Substitutions in a minibinder against a Theionarchaea G domain-containing protein

The starting design is a 67-residue minibinder that pairs its second strand with the C-terminal strand of the target, a G domain-containing protein from unclassified Theionarchaea. All structures are computed, and each ranking is a prediction of binding drawn from a modeled interface, not a measurement.

Target sequence, possibly a single domain: MWKFTDLENHRCLILGELNTGKTSLTQALLNEAEALRRSIAVIDMAPHKKTGVGGKLVCDCDNNCDYYTTEIATPRLSGKTPEEVINLAELNKQRIDNLLEKYTPRDVLFINDVSIYLQRGDVKKVVSIMSLSKTCIINGYFGTKLGNDPFSQEERTKMKELQNHCDRIVWR

Starting design: QVELTAEELAEMGPDALEDMKEAVEEINEENADNPDDMGSFIFDPRTDRYFFPNAELLRRLEELQRQ

This is the structural model for those sequences.
Amino acid sequence: MWKFTDLENHRCLILGELNTGKTSLTQALLNEAEALRRSIAVIDMAPHKKTGVGGKLVCDCDNNCDYYTTEIATPRLSGKTPEEVINLAELNKQRIDNLLEKYTPRDVLFINDVSIYLQRGDVKKVVSIMSLSKTCIINGYFGTKLGNDPFSQEERTKMKELQNHCDRIVWR
Amino acid sequence: QVELTAEELAEMGPDALEDMKEAVEEINEENADNPDDMGSFIFDPRTDRYFFPNAELLRRLEELQRQ
Repeated sequence: MWKFTDLENHRCLILGELNTGKTSLTQALLNEAEALRRSIAVIDMAPHKKTGVGGKLVCDCDNNCDYYTTEIATPRLSGKTPEEVINLAELNKQRIDNLLEKYTPRDVLFINDVSIYLQRGDVKKVVSIMSLSKTCIINGYFGTKLGNDPFSQEERTKMKELQNHCDRIVWR
Repeated sequence: QVELTAEELAEMGPDALEDMKEAVEEINEENADNPDDMGSFIFDPRTDRYFFPNAELLRRLEELQRQ
């Protein structure tokens, strides 16, 4: 198992298909960072867990961890048409953009489920947030099990672009 | 931990990286109920190096390539 200290002072992206334990690994690393008393910010872009999909991180905010989240739709699970999928992803993007306006950086940044933002969001915005922290541990979906339609291809393209700004790509 | 350069990985075969991703998927399917036993590897794109937590992933890669 990878430890937080293996990834400290790196900009790390945890990638993989659905249900490969990306969130569980991220949670374990967060717990270790808290035990080490690091100055932590968490930006949680995940929906509430439904049917084994999604799920927010648990953060012990004893003054060393700031937790940022908002309500997040599940576009591919809830959308009944391609247009509804896009509209829900756009809603997620707007909600997350509003959340990020209030963001104040810490030394260690965790981002949960960044791919849900990148379905319609700007990679440059994520990169700018990442640049404010010495340690970034970010997870997101990267795969083909949710489809290869143009919407899914754009998500993957943006996830590939984000990889260019990371110095540790954790394949899970 | 075990470390390979991208060149060392490519010398194992033209499909070595894809086989390695497949090996991770196999480990994760076998250990779906045990997150602590799930596989992973790390790629450092700045130095073109791969890091593995132990030798098991490399052993599975070698098995896939014999097929």

Binder Phe41 and Phe43 form backbone hydrogen bonds with target Trp171 and Ile169. Binder Ile42, Phe51 and Pro53 gather around target Trp2, while binder Asp44 and Arg46 form salt bridges with target Arg168 and Asp167. The binder's second helix covers target Trp171 and Arg172. Each mutant alters the best binder so far, called the parent, and is compared with it.

Phe41Leu and Phe43Leu replace the strand's rings that rest on target Trp171 and Ile169. The mutant ranks far lower and has no reliable bound position. Leucine may cover this surface too poorly, though the two effects cannot be separated.

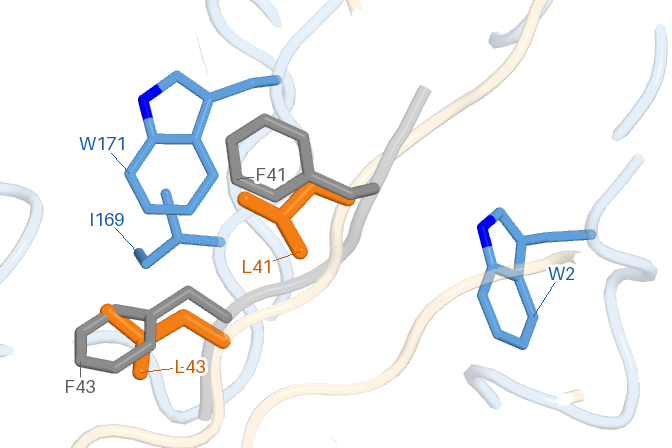
Phe41Leu and Phe43Leu, with old side chains in gray, new ones in orange, and target Trp2, Ile169 and Trp171 in blue. The close-ups each come from a single predicted structure, whose polar contacts are dashed; the text goes by what most predictions agree on, which may be fewer bonds.

Met12Phe changes a first-helix residue with no lasting target contact, and Phe43His changes the ring against target Ile169. The pair ranks higher and becomes the parent. Binder Phe12 makes no lasting contact either, and His43 keeps the backbone bond while losing the packing. The contacts do not explain the gain or assign it to either substitution.

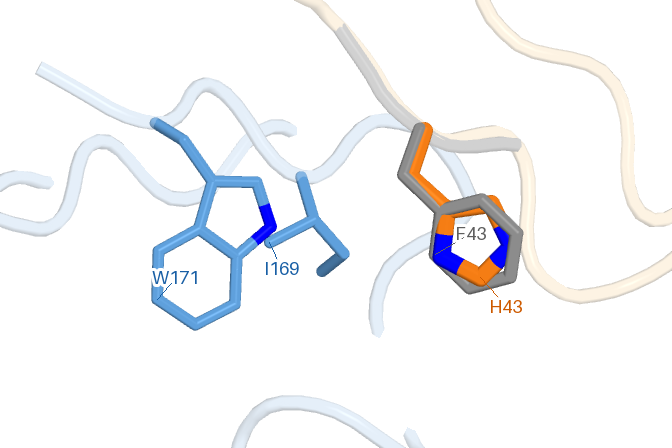
Phe43His beside target Ile169 and Trp171.

Phe51Tyr adds a hydroxyl to a third-strand ring that, in this parent, lies against target Arg168. The ranking is about the same, so phenylalanine stays. The tyrosine only grazes target Trp2 and Arg168, and its hydroxyl apparently finds no useful partner.

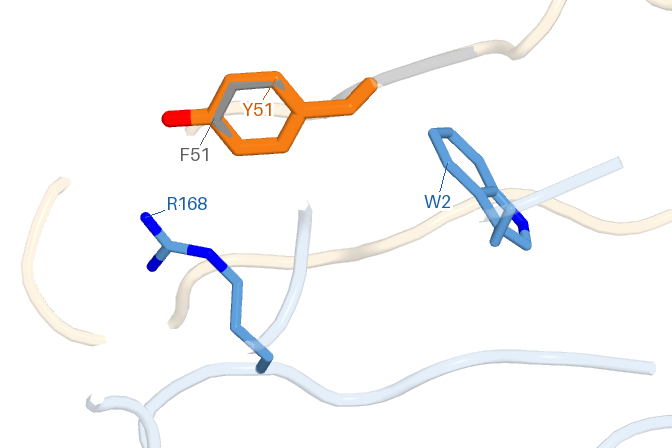
Phe51Tyr with target Trp2 and Arg168.

Asp44Glu lengthens the strand's acid that pairs with target Arg168. The mutant ranks about level and is not kept. Glutamate preserves the packing and salt bridge, suggesting that either length can deliver the charge. Binder Ser40 also gains packing with target Trp2 and a hydrogen bond to the target Trp171 backbone.

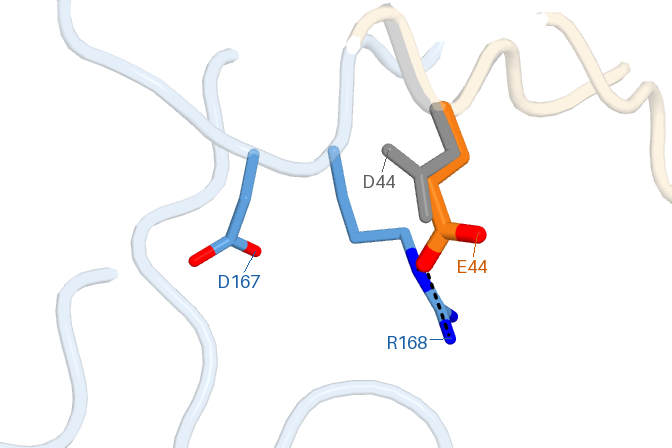
Asp44Glu near target Asp167 and Arg168.

Met38Arg and Phe41Arg put positive charges at a loop position touching target Thr20 and the strand position touching target Trp171. The result ranks far lower, and its placement on the target is uncertain. Exchanging two nonpolar contacts for charges that are costly to bury is a plausible cause, but either substitution could dominate.

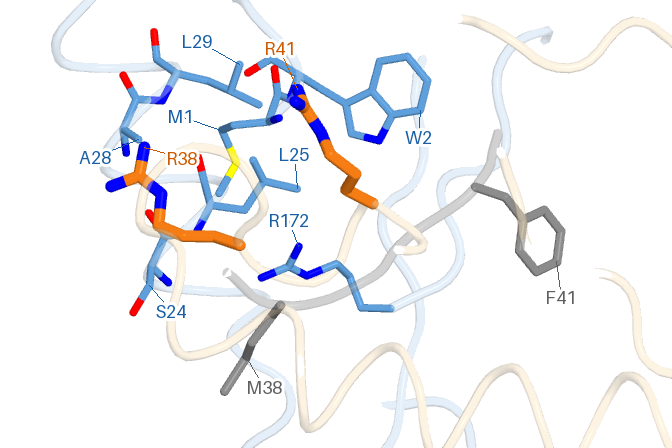
Met38Arg and Phe41Arg laid onto the parent's pose, with target residues including Met1, Trp2, Ser24 and Arg172.

Val24Glu places an acid where the second helix leans on target Arg172. This mutant ranks far below the parent. No dependable complex emerges despite the chance of a salt bridge, which suggests that the site needs a nonpolar side chain.

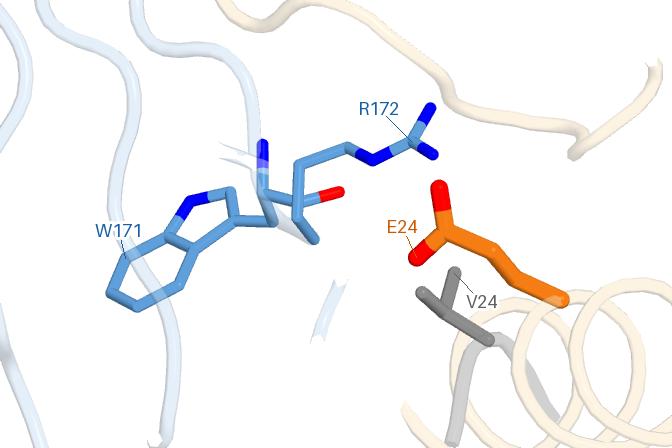
Val24Glu beside target Trp171 and Arg172.

Phe41Ser removes the ring on target Trp171, and Arg46Tyr replaces a loop residue touching target Asp167. Together they rank lower. Binder Ser41 keeps only its backbone bond, while Tyr46 retains the old contact and hydrogen-bonds to the target Asn164 backbone. Binder Val24 now meets target Trp171, but loop contacts with target Thr20 and Ser24 disappear. The lost packing probably outweighs the additions.

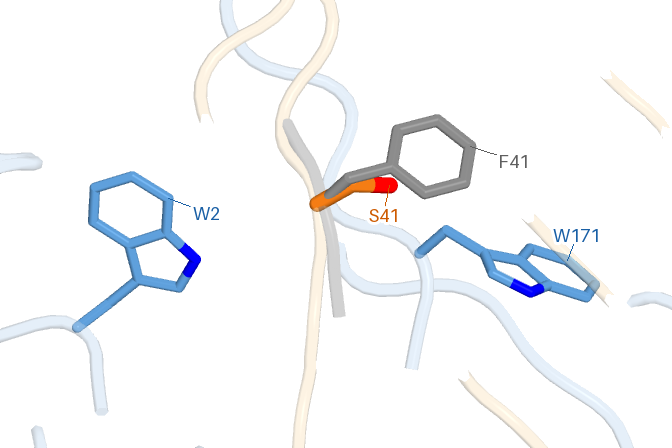
Phe41Ser with target Trp2 and Trp171.

Pro35Lys and Asp36Arg alter a loop whose proline touches target Ser24 and makes a backbone hydrogen bond to target Arg172, and whose aspartate touches target Met1. The mutant ranks lower. The lysine keeps the backbone bond, hydrogen-bonds to target Asn19 and reaches target Gly21, but the arginine scarcely meets target Met1. Losing proline's rigidity may contribute.

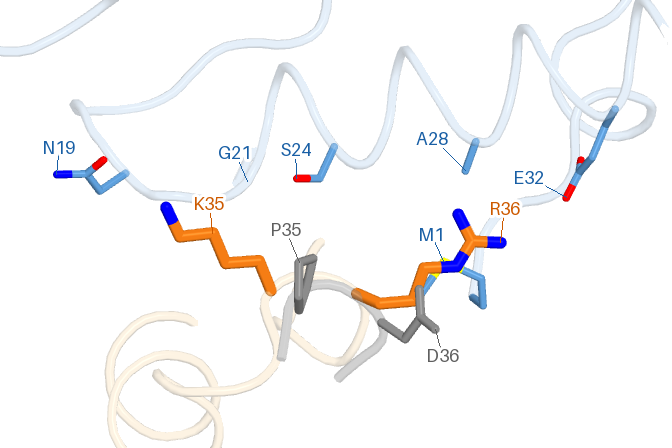
Pro35Lys and Asp36Arg with target residues including Met1, Asn19, Gly21 and Ser24.

Met20Leu changes a second-helix residue that has no persistent contact with the target. It ranks higher and is carried forward. Leucine also stays off the interface, but binder Ser40 gains packing with target Trp2 and a bond to the target Trp171 backbone, while binder Arg46 nears the like-charged target Arg168. The benefit is probably indirect, perhaps through the binder's internal packing.

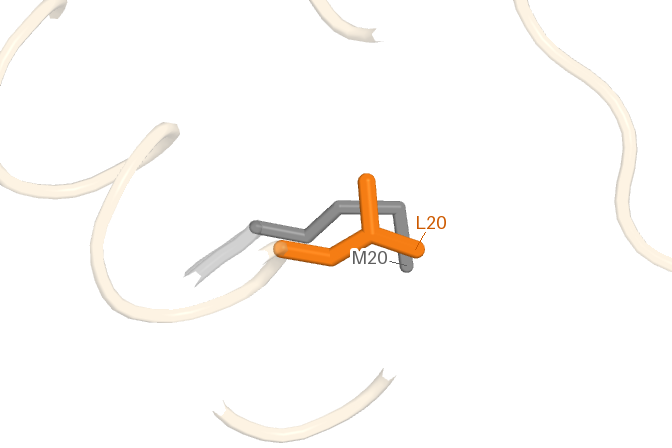
Met20Leu, with no target residue close enough to draw.

Phe41Leu and Ile42Val shrink neighboring strand residues, the first resting on target Trp171 and the second on target Trp2, Arg168 and Val170. The ranking is far lower. The leucine keeps only the backbone bond, the valine loses target Arg168, and binder Ser40 lets go of target Trp2. A new salt bridge from binder Glu29 to target Lys145 does not compensate, suggesting that bulk on this strand matters more.

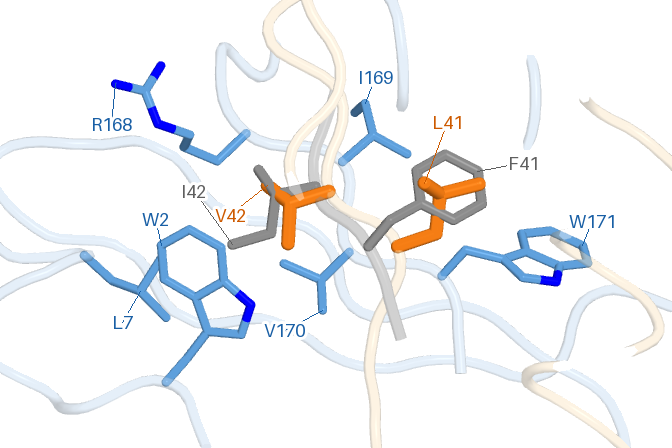
Phe41Leu and Ile42Val with target residues including Trp2, Arg168, Val170 and Trp171.

Asn28Leu replaces a polar second-helix residue that just brushes target Thr20 and Arg172. It ranks below the parent. Leucine packs against both, but binder Pro35 loses its bond to target Arg172, and binder Ser40 loses its recently gained contacts. The added packing seems to displace neighboring interactions.

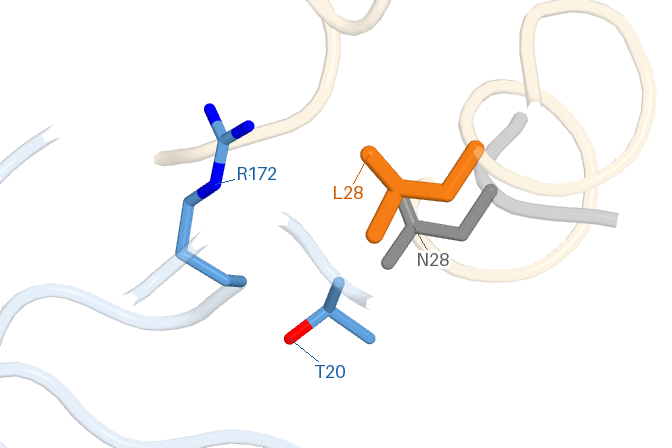
Asn28Leu near target Thr20 and Arg172.

Phe41His puts a smaller, more polar ring in place of the one on target Trp171. The mutant ranks lower. Histidine retains the backbone bond and packing, yet binder Lys21 and Ser40 lose their contacts with that tryptophan. Phenylalanine probably organizes this patch better, consistent with the double mutants that removed it.

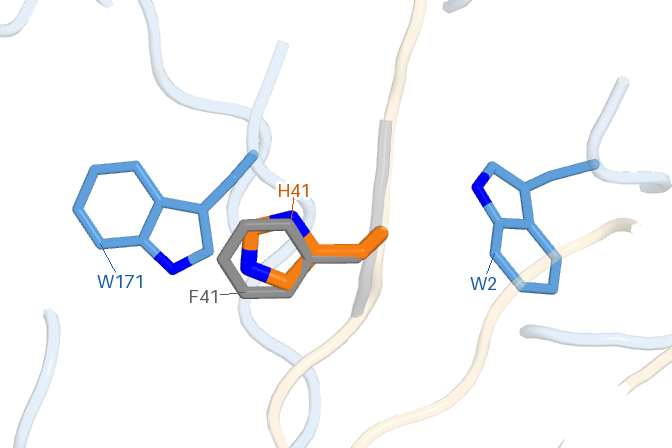
Phe41His beside target Trp2 and Trp171.

Val24Ile adds one carbon to the helix residue against target Arg172. The rank is essentially unchanged, and the parent stands. Isoleucine touches target Trp171 instead, apparently trading one contact for another.

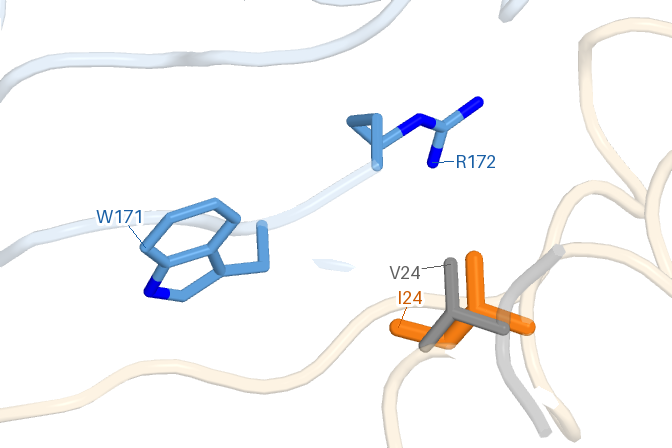
Val24Ile with target Trp171 and Arg172.

Phe51Gly deletes the third-strand ring, which in this parent rests on target Trp2. The mutant ranks far lower. Glycine hardly reaches the tryptophan, and binder Ser40 loses its packing there too. Reduced cover and a more flexible strand are both likely costs.

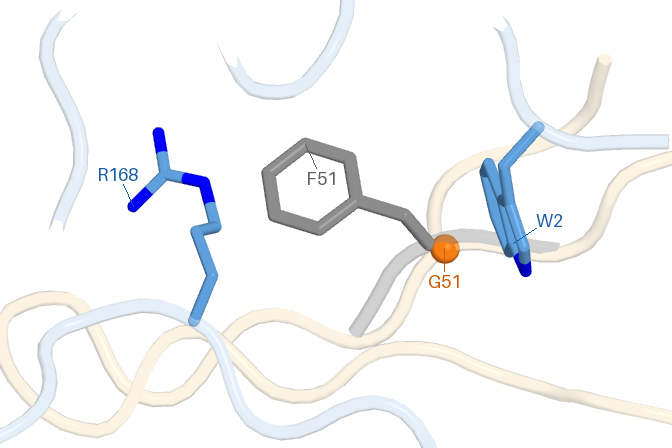
Phe51Gly near target Trp2 and Arg168.

Ser40Trp enlarges a loop residue that sits against target Trp2 and hydrogen-bonds to it and to the target Trp171 backbone. It ranks far below the parent. The new ring contacts target Trp2 and Arg172, but both hydrogen bonds vanish and binder Pro53 leaves target Trp2. The site appears to suit a small polar group.

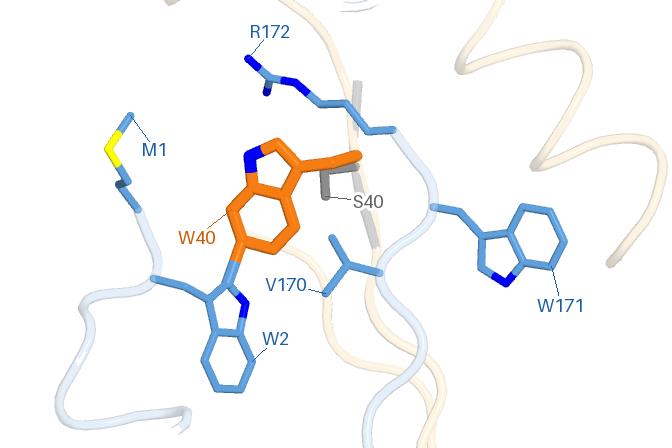
Ser40Trp among target Met1, Trp2, Val170, Trp171 and Arg172.

Pro45Lys changes the loop just after the paired strand, where proline touches target Asp167 and Ile169. The mutant ranks higher and becomes the parent. Lysine keeps both contacts, hydrogen-bonds to the target Gln163 backbone and forms a backbone-to-backbone bond with target Asp167. Unlike proline, it has an amide hydrogen to donate, which probably extends the strand pairing.

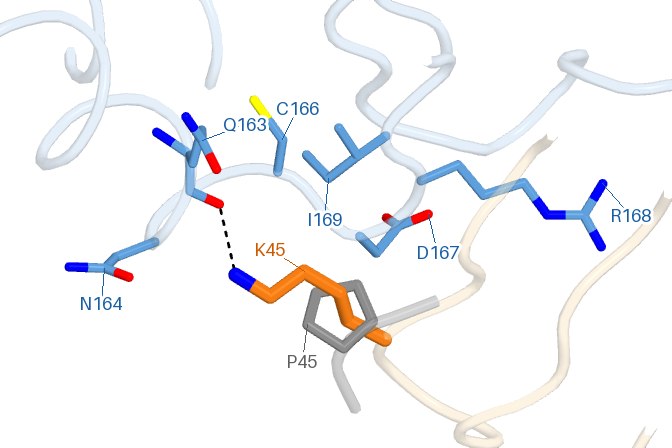
Pro45Lys with target residues including Gln163, Asp167 and Ile169.

Phe51Tyr and Phe52Trp enlarge adjacent third-strand rings, the first packed against target Trp2 and the second only skimming it. This combination ranks far lower. Their own contacts change little, but binder Gln1 and Ser40 lose packing with target Trp2. Because Phe51Tyr was neutral in an earlier parent, the bulky tryptophan or the combination is the likelier cause.

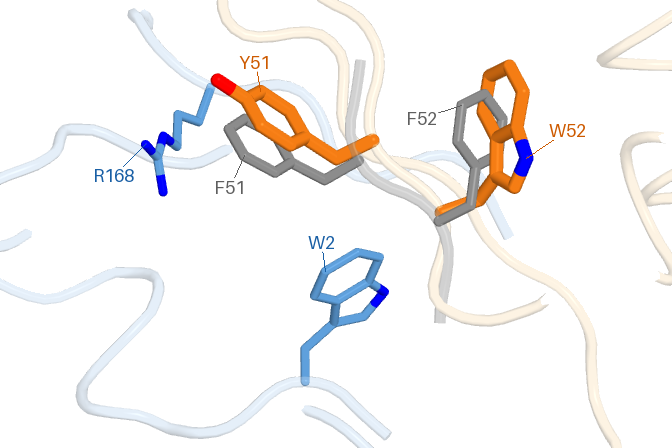
Phe51Tyr and Phe52Trp near target Trp2 and Arg168.

Val24Leu lengthens the helix side chain that meets target Arg172. It ranks higher and is retained. Leucine spans target Trp171 and Arg172, while binder Gln1 gains a hydrogen bond to target Asp6 and binder Ser40 reaches target Met1. Its shape probably helps by covering both residues, where valine and isoleucine each covered one.

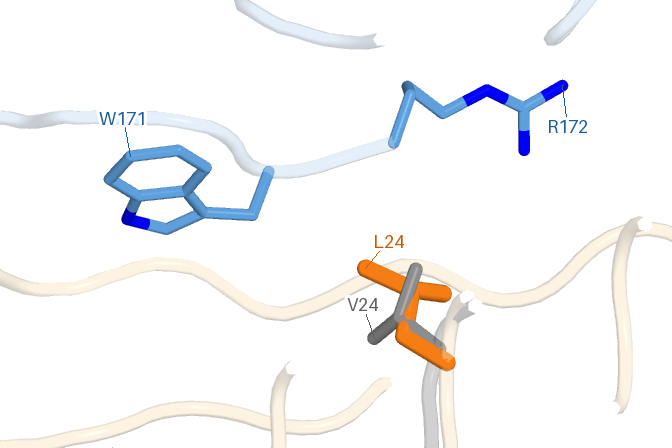
Val24Leu beside target Trp171 and Arg172.

Arg46Lys exchanges one positive loop residue for another at the contact with target Asp167. The two designs rank about equally, so arginine remains. Lysine adds a salt bridge to that aspartate, which may be worth little at the edge of the interface.

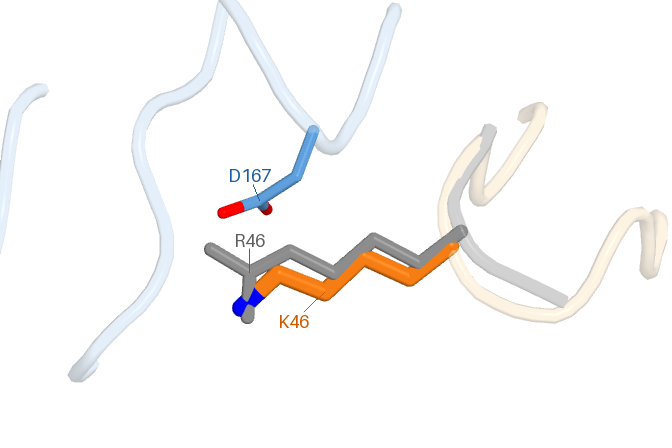
Arg46Lys with target Asp167.

The best design carries Met12Phe, Met20Leu, Val24Leu, Phe43His and Pro45Lys. It ranks far higher than the start, and its interface is predicted with confidence.

Final design: QVELTAEELAEFGPDALEDLKEALEEINEENADNPDDMGSFIHDKRTDRYFFPNAELLRRLEELQRQ

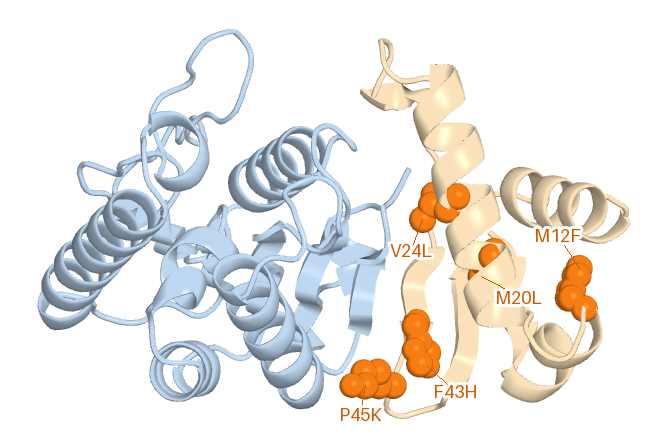
The final complex, with the target in pale blue, the binder in pale orange and side chains that differ from the start as orange spheres.

The predictions favor a binder strand paired with the target backbone from Asp167 to Trp171, with Lys45 in place of proline to extend the bonding. Target Trp171 and Arg172 are best covered by nonpolar side chains, namely phenylalanine at binder position 41 and leucine at 24. Around target Trp2, the models favor the binder's small, hydrogen-bonding Ser40, a bulky aliphatic residue at 42 and an aromatic ring at 51. Either acid serves at binder position 44 and either lysine or arginine at 46, while Leu20 and the Phe12 and His43 pair help for less evident reasons.

The predictions disfavor an acid at binder position 24, leucine at 28, tryptophan at 40, glycine at 51 and every tested mutant lacking Phe41. They also argue against making both 35 and 36 basic or enlarging 51 and 52 together. New contacts tend not to pay when they cost the hydrogen bonds and packing around the target's two interface tryptophans.